Researcher: The target is a GOLD domain-containing protein from Clostridium, possibly just one domain of it: MRGKSLIILFMGILLSLSGCSKDNNEKMNQGNTINYEAKVESKENLPTSVDLSEFNITKSEDEISGVMFMPRDTRDSWELRFEKFRGTHTMSKLKLDKEQSVKLQYSSKIESGKLVFLILDKGGNILKFVEGSKEEIVELTAPEVGEYTLKVVGDEATGGEVVVKFK

The starting binder is a nanobody, numbered sequentially along its chain: QVQLQESGGGSVQAGGSLRLSCVASGSNLDIIISDWYRQAPGKQRELVAGILNGVTIDYGDFVKGRFTISRDNAKNTVYLQMDSLKPEDTAVYYCAALVRTSPGVYDFYWGHGTQVTVSS

Where does it sit?

Modeller: On a site built from target strands, including W78, S92 to L96 and F166, and loop residues such as R75 and D97. The binder's CDR3 pairs with the target backbone at K93 and K95, while CDR1 and CDR2 gather around target R75 and F166. Every structure and binding effect here is a computed prediction, not a measurement.

Researcher: What does the swap Y106D in CDR3 do?

Modeller: Binder Y106 lies against target W78, L94 and F166, hydrogen-bonds to W78 and the R75 backbone, and pairs its backbone with K93 and K95. With aspartate, predicted binding is far weaker, and no reliable placement emerges. A short, charged side chain probably suits that hydrophobic patch poorly.

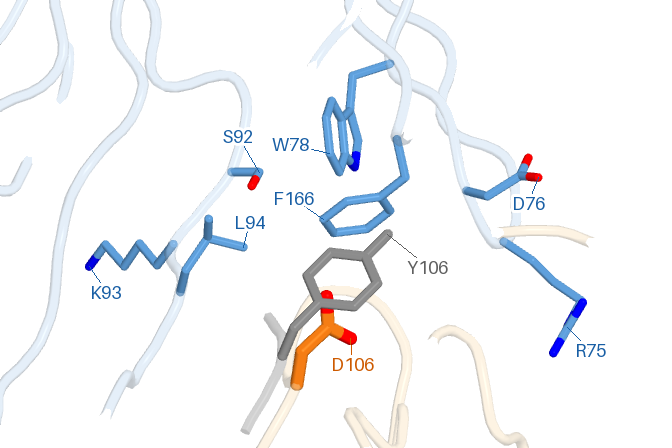
Y106D overlaid on the earlier pose near target W78, L94 and F166, with the old side chain gray, the new one orange and target residues blue. These views use one predicted model apiece and draw its polar contacts as dashes; the text counts only contacts that most of the models share.

Researcher: And L52Y, Y106N and F108V together?

Modeller: Besides Y106, these replace binder L52 in CDR2, which touches target F166 and K167, and F108 in CDR3, which touches Q100 and pairs with the K95 backbone. This variant is a much poorer predicted binder, with no dependable pose. Losing the ring at 106 could suffice, but the swaps cannot be separated.

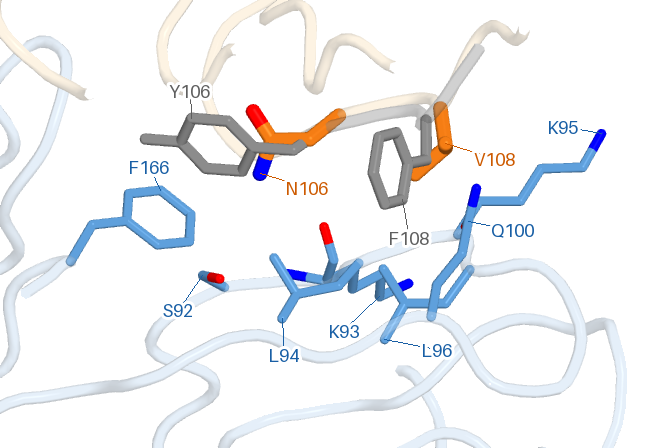
Y106N and F108V on the earlier pose, near target L94, K95 and Q100.

Researcher: What about L52V, Y106F and F108H, at those same contacts?

Modeller: They are expected to reduce affinity sharply, and the binder's position becomes uncertain. Phenylalanine keeps the ring but lacks the hydroxyl, which may matter, though either accompanying swap could be responsible.

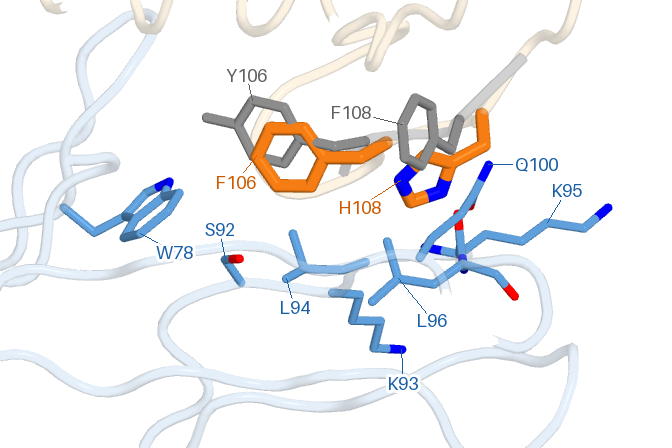
Y106F and F108H on the earlier pose, beside target W78, L94 and Q100.

Researcher: What happens with R100E in CDR3?

Modeller: Binder R100 rests against target R75. Predicted binding becomes far weaker, without a credible pose. One might expect glutamate to attract that arginine, so the contacts leave this unexplained.

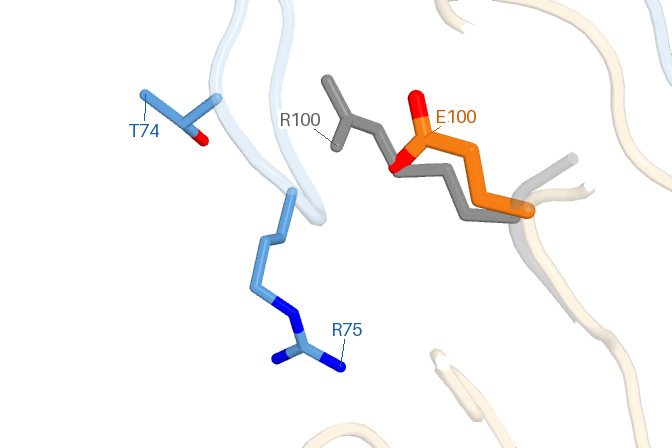
R100E on the earlier pose, beside target T74 and R75.

Researcher: And I32Y in CDR1?

Modeller: Binder I32 nestles against target R75 and F166. Tyrosine makes a much poorer predicted binder that cannot be placed reliably. Its ring may be too bulky for that space.

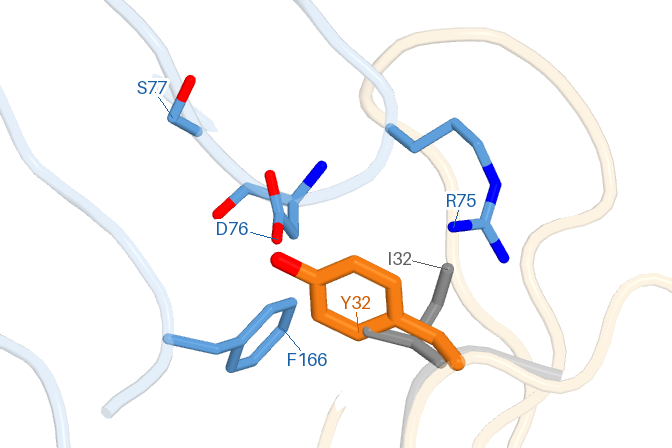
I32Y on the earlier pose, near target R75 and F166.

Researcher: How about I32N, Y106D and D107F?

Modeller: These alter both residues just discussed at target R75 and F166, plus binder D107, which leans on target K95. Predicted binding is far weaker, and the pose is unresolved. Y106D does that alone, so we learn little about its companions.

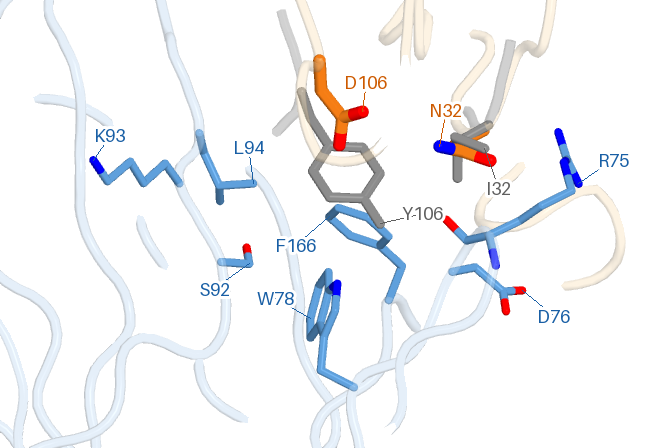
Y106D and I32N on the earlier pose, around target R75, W78 and F166.

Researcher: Take I32W, N53Q and Y106N.

Modeller: The newly changed position is binder N53 in CDR2, which hydrogen-bonds to target R75 and D76. A steep drop in affinity is expected, with no trustworthy arrangement. Disturbing several neighbours of R75 is a plausible cause, but no single swap can be blamed.

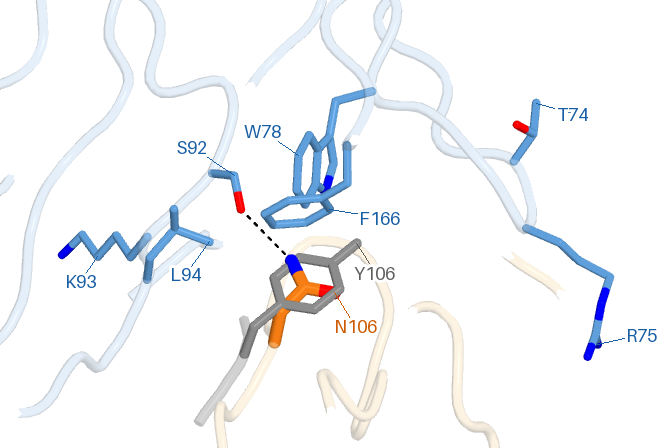
Y106N with target R75, W78, L94 and F166.

Researcher: And I32W with G104Y and F108Q?

Modeller: Binder G104 in CDR3, like F108, pairs with the target backbone, in its case at K93. This is a far poorer predicted binder, lacking a settled pose. Given I32Y, crowding by tryptophan is one suspect. The starting design remains the running best.

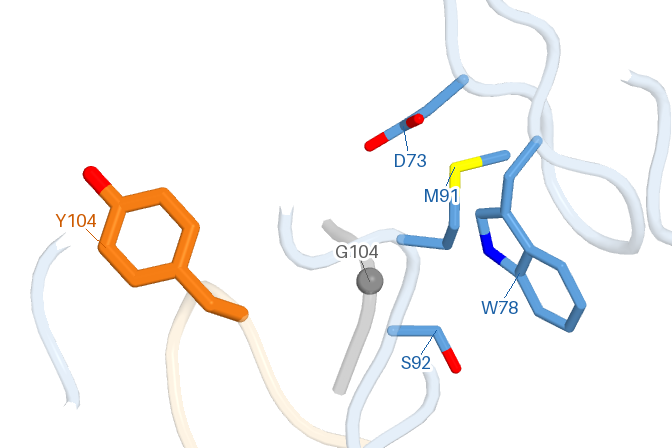
G104Y on the earlier pose, near target D73, W78 and S92.

Researcher: What does V105E in CDR3 do?

Modeller: Binder V105 only grazes target K93. Glutamate is expected to enhance affinity, and this variant becomes the running best. It too just brushes K93, while binder I57 loses contact with target K167. Attraction to the lysine might help, but no salt bridge appears.

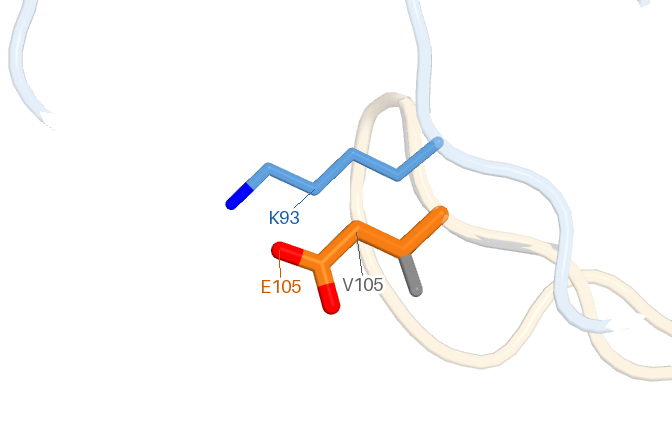
V105E beside target K93.

Researcher: On that background, what about A96S, R100L and G104R in CDR3?

Modeller: Binder A96 has no lasting contact, R100 touches target R75, and G104 hydrogen-bonds through its backbone to target S92 and K93. Predicted binding is stronger, so all three carry forward.

Binder R104 keeps those bonds, forms a salt bridge with target D73, lies against W78 and hydrogen-bonds to the T90 backbone. Binder L100 still touches target R75, perhaps with less charge repulsion, and S96 skims target Q100. Elsewhere, binder R45 gains a salt bridge with target D97, Q44 meets E99 and E105 settles against K93, while F108 loses its backbone pairing. The broader interface probably helps, but the credit cannot be divided.

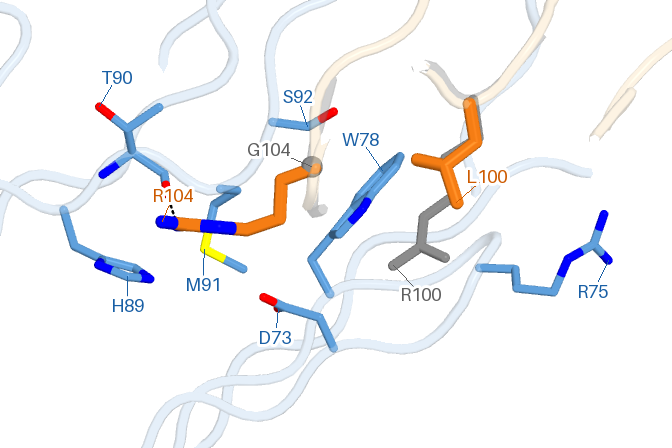
G104R and R100L near target D73, R75, W78 and T90.

Researcher: And Y106E in this running best?

Modeller: Binder Y106 still sits against target W78, L94 and F166. Glutamate is expected to reduce affinity greatly and leaves no convincing pose. As with aspartate, a charge probably cannot stand in for the ring.

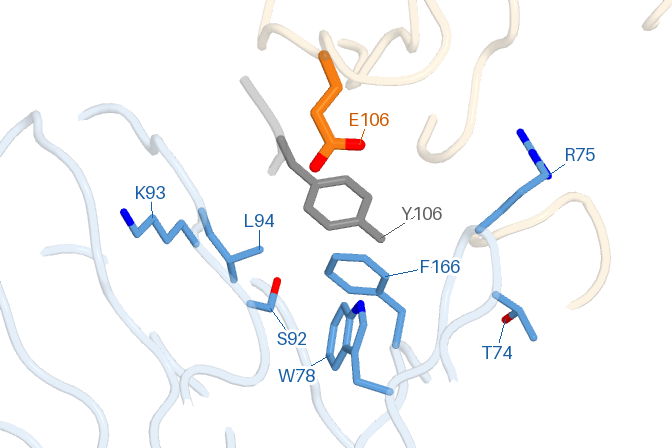
Y106E on the earlier pose, among target W78, L94 and F166.

Researcher: What about R104K?

Modeller: Binder R104 reaches target D73, W78 and the strand from T90 to K93. Predicted binding is about the same with lysine, so arginine stays. Lysine keeps the hydrogen bonds to T90, S92 and K93 but loses D73 and W78, suggesting that the salt bridge is dispensable.

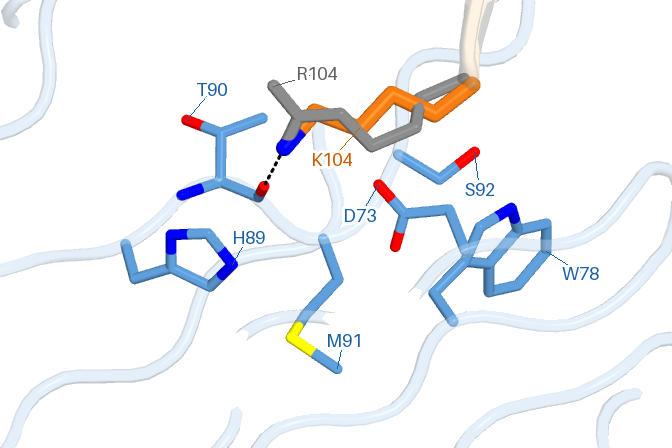
R104K near target D73, W78 and T90.

Researcher: And I57T in CDR2?

Modeller: Binder I57 has no consistent target contact at this stage. Threonine gives a better predicted binder and joins the running best. It makes no steady contact either, although binder R45 gains a hydrogen bond to the target K98 backbone and R104 now touches M91. Any benefit seems indirect.

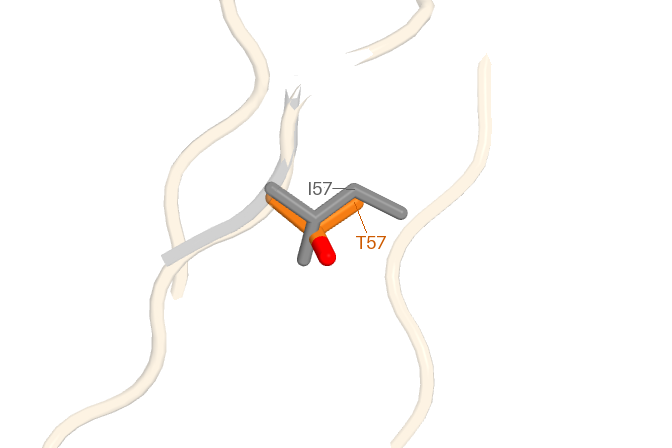
I57T, with no target residue close enough to draw.

Researcher: How do I31W and D35G in CDR1 fare with S102R in CDR3?

Modeller: Binder I31 hydrogen-bonds through its backbone to target R75, D35 skims target S101, and S102 has no stable contact. Predicted binding is much weaker. W31 keeps the backbone bond, while G35 and R102 make no lasting contacts. Binder T57 reaches target K167 and F108 regains its pairing, but framework Y37 loses target Q100 and S101, and R45 loses its D97 salt bridge. Those framework losses may explain the drop, whichever swap causes them.

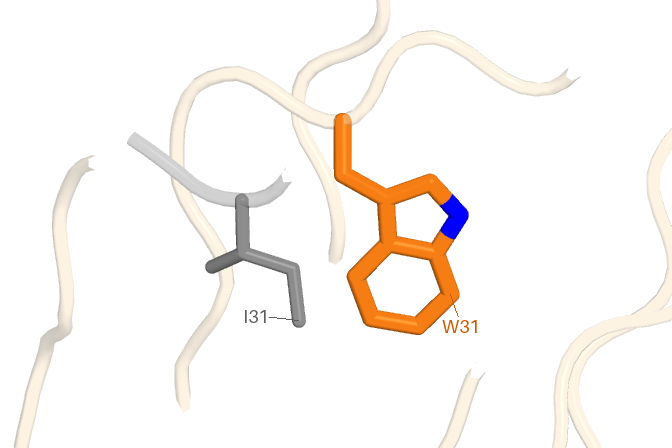
I31W, with no target residue near enough to show.

Researcher: And D58Y in CDR2?

Modeller: Binder D58 forms a salt bridge with target K103. Expected affinity is essentially unchanged, so aspartate stays. Tyrosine finds no steady partner, implying that this bridge contributes little.

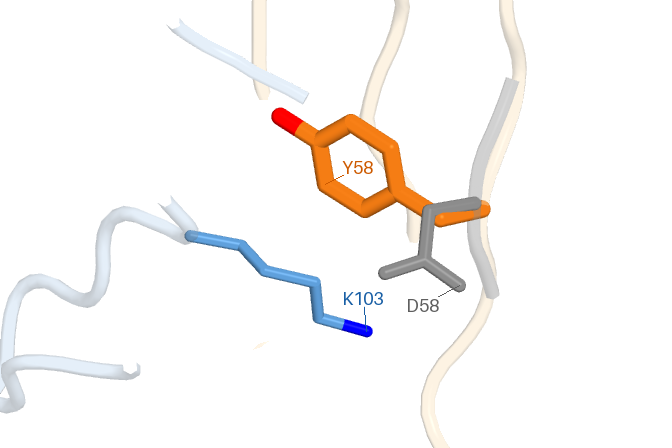
D58Y beside target K103.

Researcher: Which design is best overall?

Modeller: The one carrying I57T, A96S, R100L, G104R and V105E, a far better predicted binder than the start, with a confidently modelled interface: QVQLQESGGGSVQAGGSLRLSCVASGSNLDIIISDWYRQAPGKQRELVAGILNGVTTDYGDFVKGRFTISRDNAKNTVYLQMDSLKPEDTAVYYCSALVLTSPREYDFYWGHGTQVTVSS

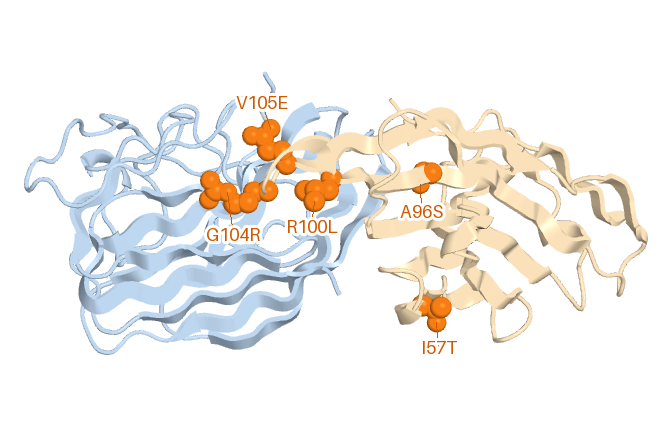
The final complex, with the target pale blue, the binder pale orange and side chains that differ from the start as orange spheres.

Researcher: What does this target want from a binder?

Modeller: The predictions favor tyrosine at binder 106, against target W78, L94 and F166, within a CDR3 that pairs with the target strand. They favor compact, hydrophobic isoleucine at 32, a long basic residue at 104, glutamate at 105 and threonine at 57. Serine at 96 and leucine at 100 are supported only in combination. Framework Y37 and R45, facing target D97 to S101, appear worth preserving, while the salt bridges from 58 and 104 look optional. The predictions argue against acidic residues at 106, glutamate at 100 and bulky rings at 32.